Q: What surface does the binder cover on its target, the archaeal large ribosomal subunit protein eL31?

The target sequence is: MSEAKPVEERIYTVPLGRAWTAPKYRRAEKALSVLRAFVERHMKPASIVIDPRVNEAVWKRGIQKPPRRIRVRLSRDEDGAVTVALAEEAGS

The starting minibinder, 86 residues long, is: GKSLMELAKDFVRDAIEEARKRPVEATPEDVSRFLYERLKVFKEKNGLSKVKALAVYNLVFDTFVRFHRENPGASLEDFLYFFLRQ

Predicted starting complex, target first:
Amino acid sequence: MSEAKPVEERIYTVPLGRAWTAPKYRRAEKALSVLRAFVERHMKPASIVIDPRVNEAVWKRGIQKPPRRIRVRLSRDEDGAVTVALAEEAGS
Amino acid sequence: GKSLMELAKDFVRDAIEEARKRPVEATPEDVSRFLYERLKVFKEKNGLSKVKALAVYNLVFDTFVRFHRENPGASLEDFLYFFLRQ
Repeated sequence: MSEAKPVEERIYTVPLGRAWTAPKYRRAEKALSVLRAFVERHMKPASIVIDPRVNEAVWKRGIQKPPRRIRVRLSRDEDGAVTVALAEEAGS
Repeated sequence: GKSLMELAKDFVRDAIEEARKRPVEATPEDVSRFLYERLKVFKEKNGLSKVKALAVYNLVFDTFVRFHRENPGASLEDFLYFFLRQ
């Protein structure tokens, strides 16, 4: 079922390198925290939801090896919820 | 309507039934994939919007990550029952 069109949509390459300063067993978690903080600063969302495929990309190499950057599409809806999806998977 | 936590518990109850039928290794990658598979079915069954379904998934998976860190030997089923006690 399709949702209404987003009010605002932006594509960013989000640097996640700061996650690598966390203890090894928390790096992937930190990467998602860094991503959420980026979204807060750039989109000022009422809420943030992350597409599972973004989680998969962050956890792909295990807990200790998140990507150094991730290219995402940030879509705000009428209620201010921002959905974080992989930029390459726009349209699906 | 139901609160997000109530929806998440319903989702977990549905997921427990499937978790009992087949083994899923309790790694973040495998649990993420399992929960996403179950989420698609749950979303359709309950008529949830995409945003609401993703919020349910995010709540359950984020809780799993914390649980897994603190309980590295625990099974997926152990986590699912832990979640229901929240």

A: The binder's second and third helices cover a patch that includes the target's strand residues Val49 and Ile50, a helix bearing Pro52 and Trp59, and the charged Glu29 and Arg36. All structures and binding effects here are model predictions, not experimental findings.

Q: The first round is D62S, in binder helix 3, where Asp62 forms a salt bridge with target Arg36. What is the predicted consequence for target engagement?

A: Probably far weaker engagement. The variant cannot be placed on the target with confidence, which suggests that the charge pair is an anchor. The starting design remains the running best.

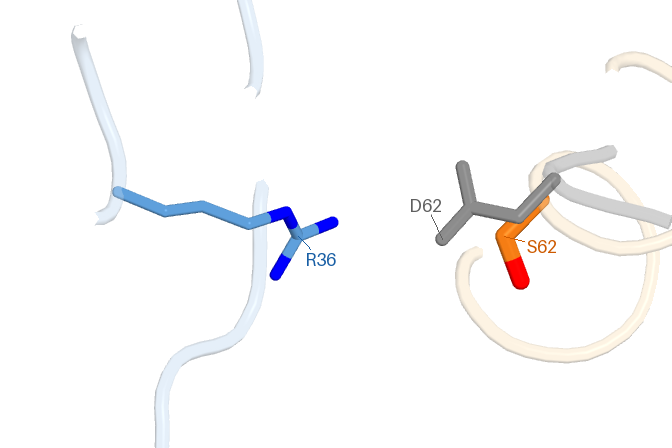
D62S beside target Arg36, with the old side chain gray, the new one orange and the target residue blue. In every panel, a dashed line is a polar contact in that particular model; a bond that most other predictions lack is treated as absent in the text.

Q: Binder Val51, in helix 3, rests against target Val49. Is the V51N variant a weaker or stronger partner?

A: Much weaker, the prediction says, so Val51 stays. No reliable pose emerges, perhaps because a polar amide is a poor match for the target's nonpolar valine.

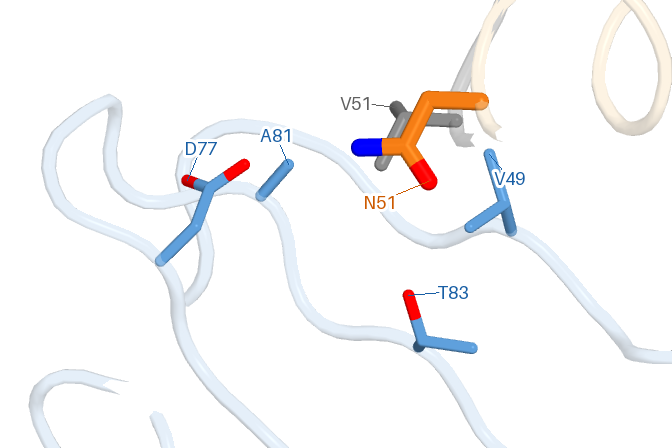
V51N with target Val49, Asp77, Ala81 and Thr83.

Q: Arg66, on the same binder helix, only grazes target Glu29. Does R66G hurt binding?

A: No, predicted binding is essentially unchanged. Glycine makes no lasting contact, so the arginine probably adds little. A tie is not carried forward.

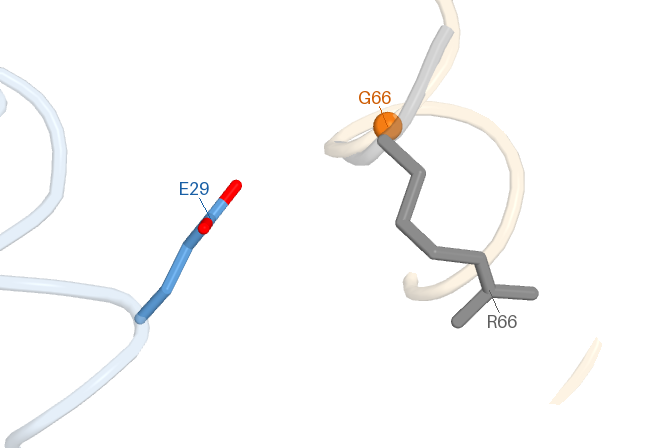
R66G with target Glu29.

Q: Binder Tyr57, also in helix 3, lies against target Pro52. Does Y57H reduce the binder's hold?

A: No, the modelled hold becomes firmer, and this is the new running best. Histidine lies against the same proline, while binder Arg69 loses contact with target Tyr25. These contacts do not explain the gain.

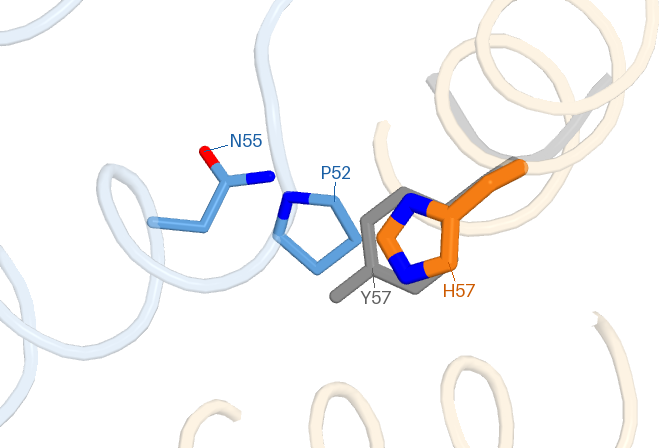
Y57H with target Pro52 and Asn55.

Q: D62N replaces the binder aspartate that pairs with target Arg36. What should happen to engagement?

A: It is predicted to weaken, so Asp62 stays. Asparagine only brushes the arginine. Since it has a similar shape and serine also fares badly, the negative charge is probably what matters.

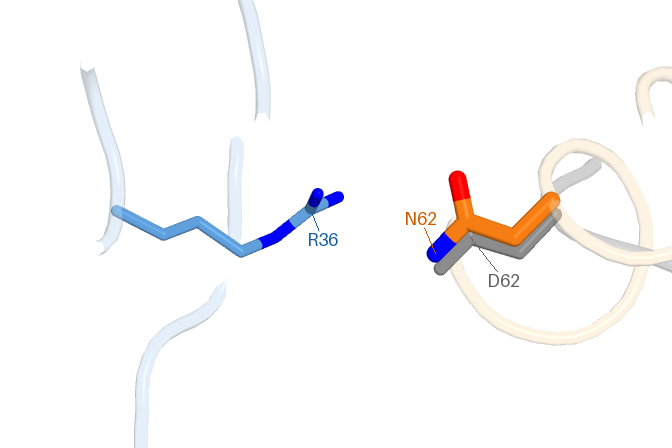
D62N with target Arg36.

Q: Binder Arg69, in helix 3, forms a salt bridge with target Glu29 while close to the like charge of target Arg26. Does R69E make a weaker or stronger partner?

A: A far weaker one in the model, and it is dropped. Glu69 sits near target Glu29, likely turning attraction into repulsion. Binder Leu54 and Val65 also lose contact with target Asp51 and Glu29, respectively, while binder Lys50 meets target Glu3.

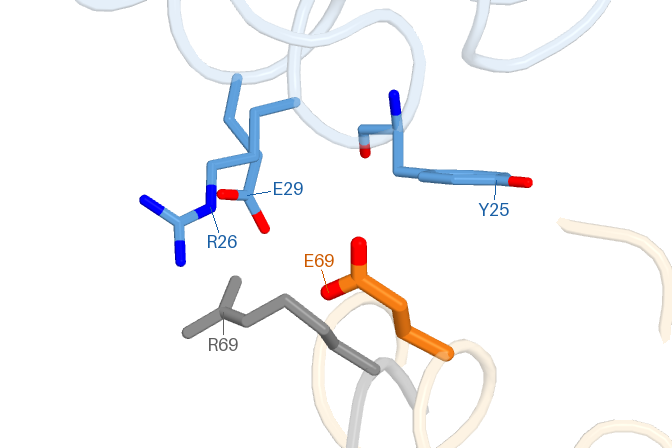
R69E with target Tyr25, Arg26 and Glu29.

Q: Binder Asn58, in helix 3, touches target Ile50 and hydrogen-bonds to its backbone. Does N58L hurt binding?

A: Yes, predicted binding suffers greatly, so Asn58 stays. The variant has no trustworthy pose. Leucine is similar in size, but its side chain cannot hydrogen-bond, which may leave the target's strand backbone without a partner.

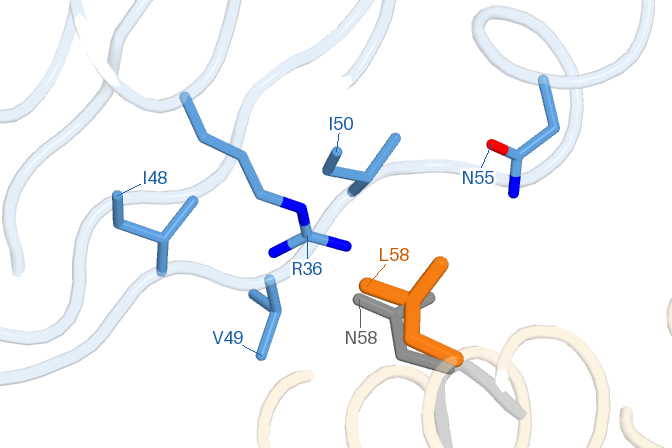
N58L, laid onto the earlier design's pose, with target Arg36, Ile48, Val49, Ile50 and Asn55.

Q: In binder helix 2, Arg33 just reaches target Glu56. Does R33N reduce the hold?

A: Yes, the computed hold is reduced, and the swap is discarded. Asparagine skims Glu56 too, so the contacts give no clear reason. Lost attraction between opposite charges at a distance is one possibility.

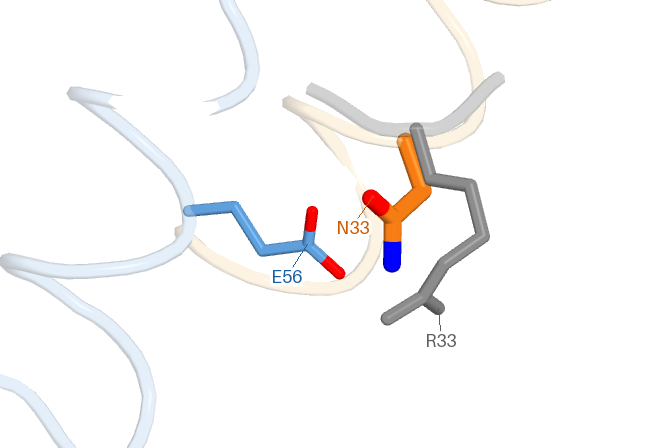
R33N with target Glu56.

Q: Binder His57 sits against target Pro52. What is predicted for engagement with H57Q?

A: Probably weaker engagement, so His57 stays. Glutamine still meets the proline, leaving the decline unexplained by contacts.

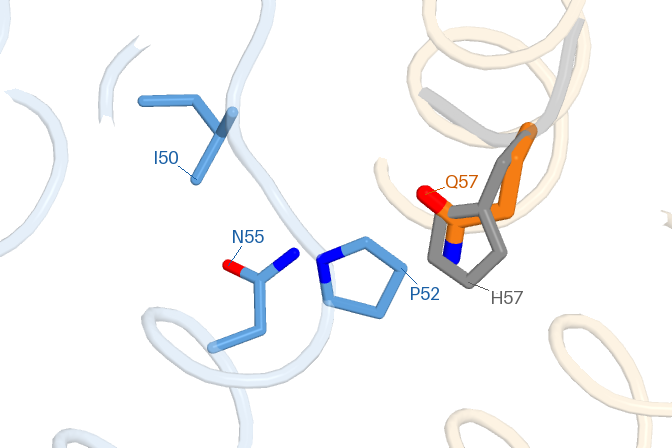
H57Q with target Ile50, Pro52 and Asn55.

Q: R69T replaces the binder arginine that pairs with target Glu29 near target Arg26. Is this partner weaker or stronger?

A: Weaker, it appears from the model, and Arg69 is retained. Threonine makes only glancing contact with target Tyr25 and Ile63. Removing the positive charge costs less than reversing it, as expected if the salt bridge outweighs repulsion from Arg26.

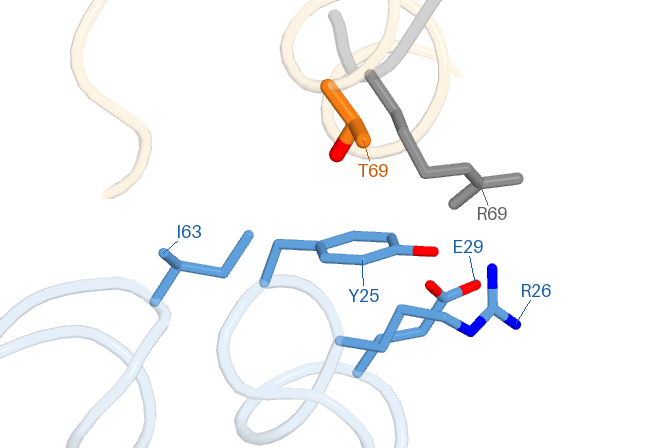
R69T with target Tyr25, Arg26, Glu29 and Ile63.

Q: The binder's own Glu29, in helix 2, scarcely reaches target Trp59 and Lys60. Does E29Y hurt binding?

A: No, it is predicted to help, and it joins the running best. Tyrosine settles against target Glu56, Trp59 and Lys60, and binder Arg33 now rests on Glu56 too. The broad ring probably suits the tryptophan and the carbon stretches of its charged neighbors.

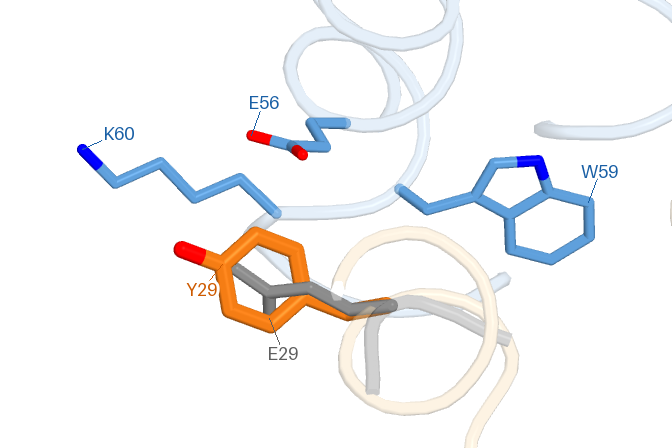
E29Y with target Glu56, Trp59 and Lys60.

Q: Binder Tyr36, in helix 2, lies against target Pro52 and Arg53. Does Y36F loosen the hold?

A: No, the modelled hold is about the same, and the running best stands. Phenylalanine keeps both contacts, suggesting that the hydroxyl contributes little. Binder Lys40 also comes near the like charge of target Arg53.

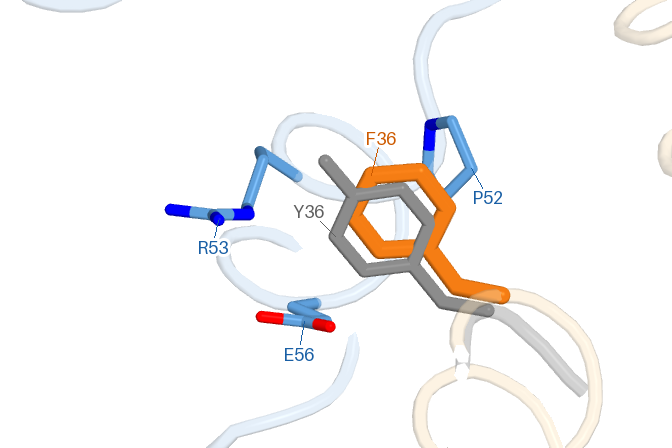
Y36F with target Pro52, Arg53 and Glu56.

Q: Binder Tyr29 covers target Glu56, Trp59 and Lys60. What consequence is expected from Y29M?

A: Weaker engagement is predicted, so tyrosine stays. Methionine keeps Glu56 and Lys60 but loses Trp59, while binder Arg69 gains contact with target Arg26. Neither methionine nor glutamate packs well against the tryptophan, which may explain tyrosine's advantage.

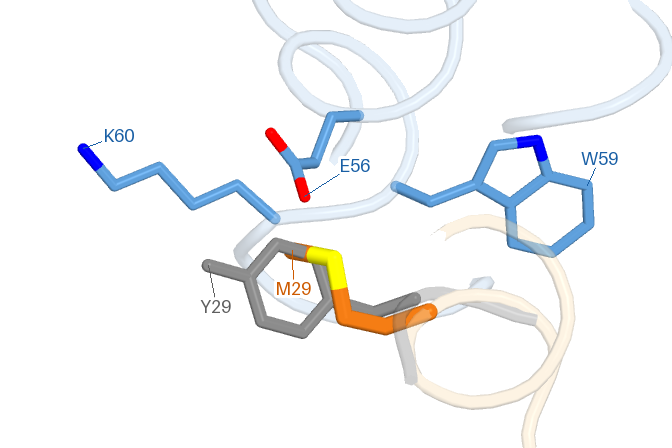
Y29M with target Glu56, Trp59 and Lys60.

Q: This round, Y36R replaces the binder tyrosine resting on target Pro52 and Arg53. Is the variant a weaker or stronger partner?

A: Stronger, by the prediction, and it becomes the running best. Arginine keeps both contacts and adds a salt bridge to target Glu56. That glutamate also gains packing and a hydrogen bond with binder Ser32, plus a backbone hydrogen bond with binder Arg33. This network seems to outweigh the like charge of target Arg53 and a lost contact between binder Leu54 and target Asp51.

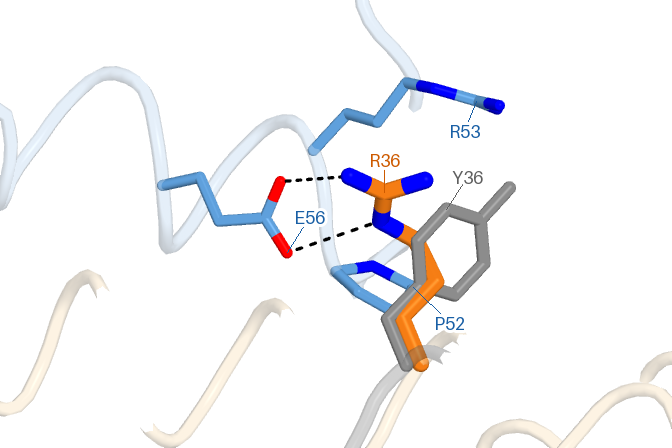
Y36R with target Pro52, Arg53 and Glu56.

Q: Binder Arg33 now leans on target Glu56 and makes a backbone hydrogen bond with it. Does R33K hurt binding?

A: No, computed binding hardly changes, and Arg33 stays. Lysine loses the packing but keeps the hydrogen bond. Given asparagine's earlier result, positive charge may matter more here than exact shape.

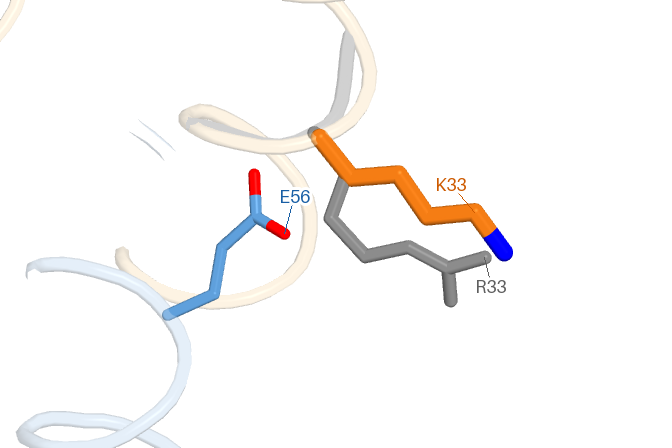
R33K with target Glu56.

Q: H57S shortens the binder side chain lying against target Pro52. Does it reduce the hold?

A: No, the predicted hold is essentially unaffected, and His57 stays. Serine hardly reaches the proline, yet it matches histidine, whereas tyrosine and glutamine touch it and trail histidine in earlier designs. Packing alone does not explain this position.

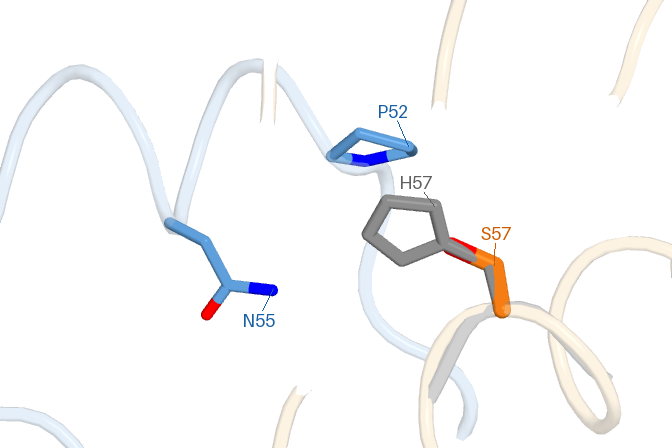
H57S with target Pro52 and Asn55.

Q: Binder Arg36 rests on target Pro52 and Arg53 and pairs with target Glu56. What is the predicted consequence of R36L?

A: Probably much weaker engagement, so arginine stays. Leucine still meets Pro52 and Arg53, but the salt bridge disappears, along with the Glu56 contacts of binder Ser32 and the backbone hydrogen bond of binder Arg33. The arginine likely holds that network together.

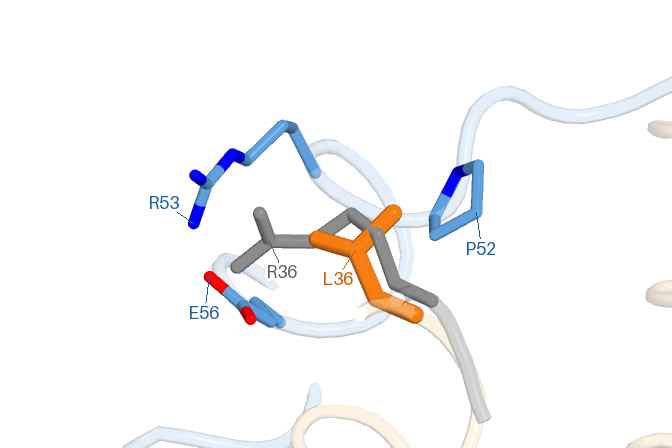
R36L with target Pro52, Arg53 and Glu56.

Q: Binder Val65, in helix 3, nestles against target Glu29 and Trp59. Does V65A make a weaker or stronger partner?

A: Apparently neither, in the model, so the swap is not kept. Alanine only grazes both residues, while binder Arg69 gains packing against target Glu29, perhaps compensating.

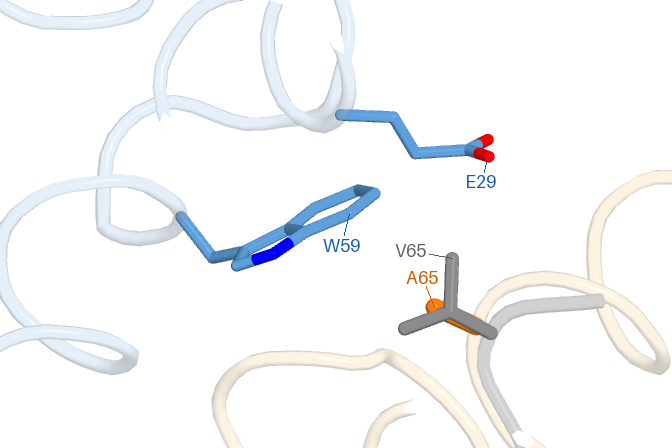
V65A with target Glu29 and Trp59.

Q: Which design is best overall?

A: The one carrying E29Y, Y36R and Y57H. It is predicted to bind far better than the start, with a confidently modelled interface.

Its sequence is: GKSLMELAKDFVRDAIEEARKRPVEATPYDVSRFLRERLKVFKEKNGLSKVKALAVHNLVFDTFVRFHRENPGASLEDFLYFFLRQ

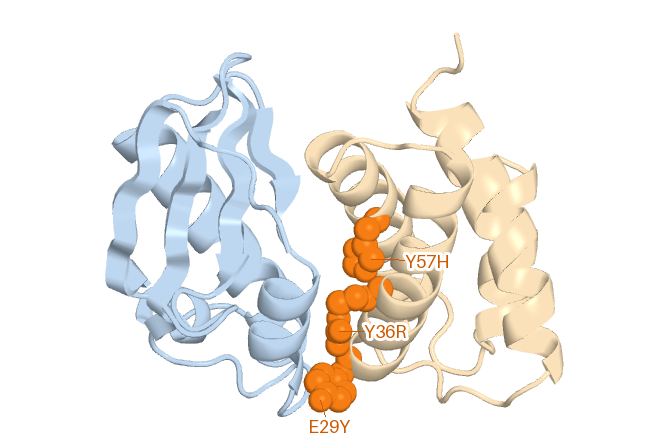
The final complex, with the target pale blue, the binder pale orange and the side chains changed from the start as orange spheres.

Q: What does this target want from a binder?

A: On binder helix 3, the predictions favor a nonpolar Val51 against target Val49, an Asn58 amide bonded to the backbone of target Ile50, a negative Asp62 facing target Arg36, and a positive Arg69 facing target Glu29. Histidine or serine suits binder position 57, for unclear reasons, and positions 65 and 66 tolerate smaller residues.

On binder helix 2, they favor an aromatic Tyr29 against target Trp59, Arg36 pairing with target Glu56 alongside binder Ser32, and a positive residue at 33. Binder Pro28, Leu54 and Phe61 supply nonpolar contacts, though no swap tests them.

The predictions argue against neutralizing or reversing the binder's salt-bridging charges, putting a polar amide against target Val49, giving up the ring against target Trp59, or trading a hydrogen-bonding side chain at binder position 36 or 58 for leucine.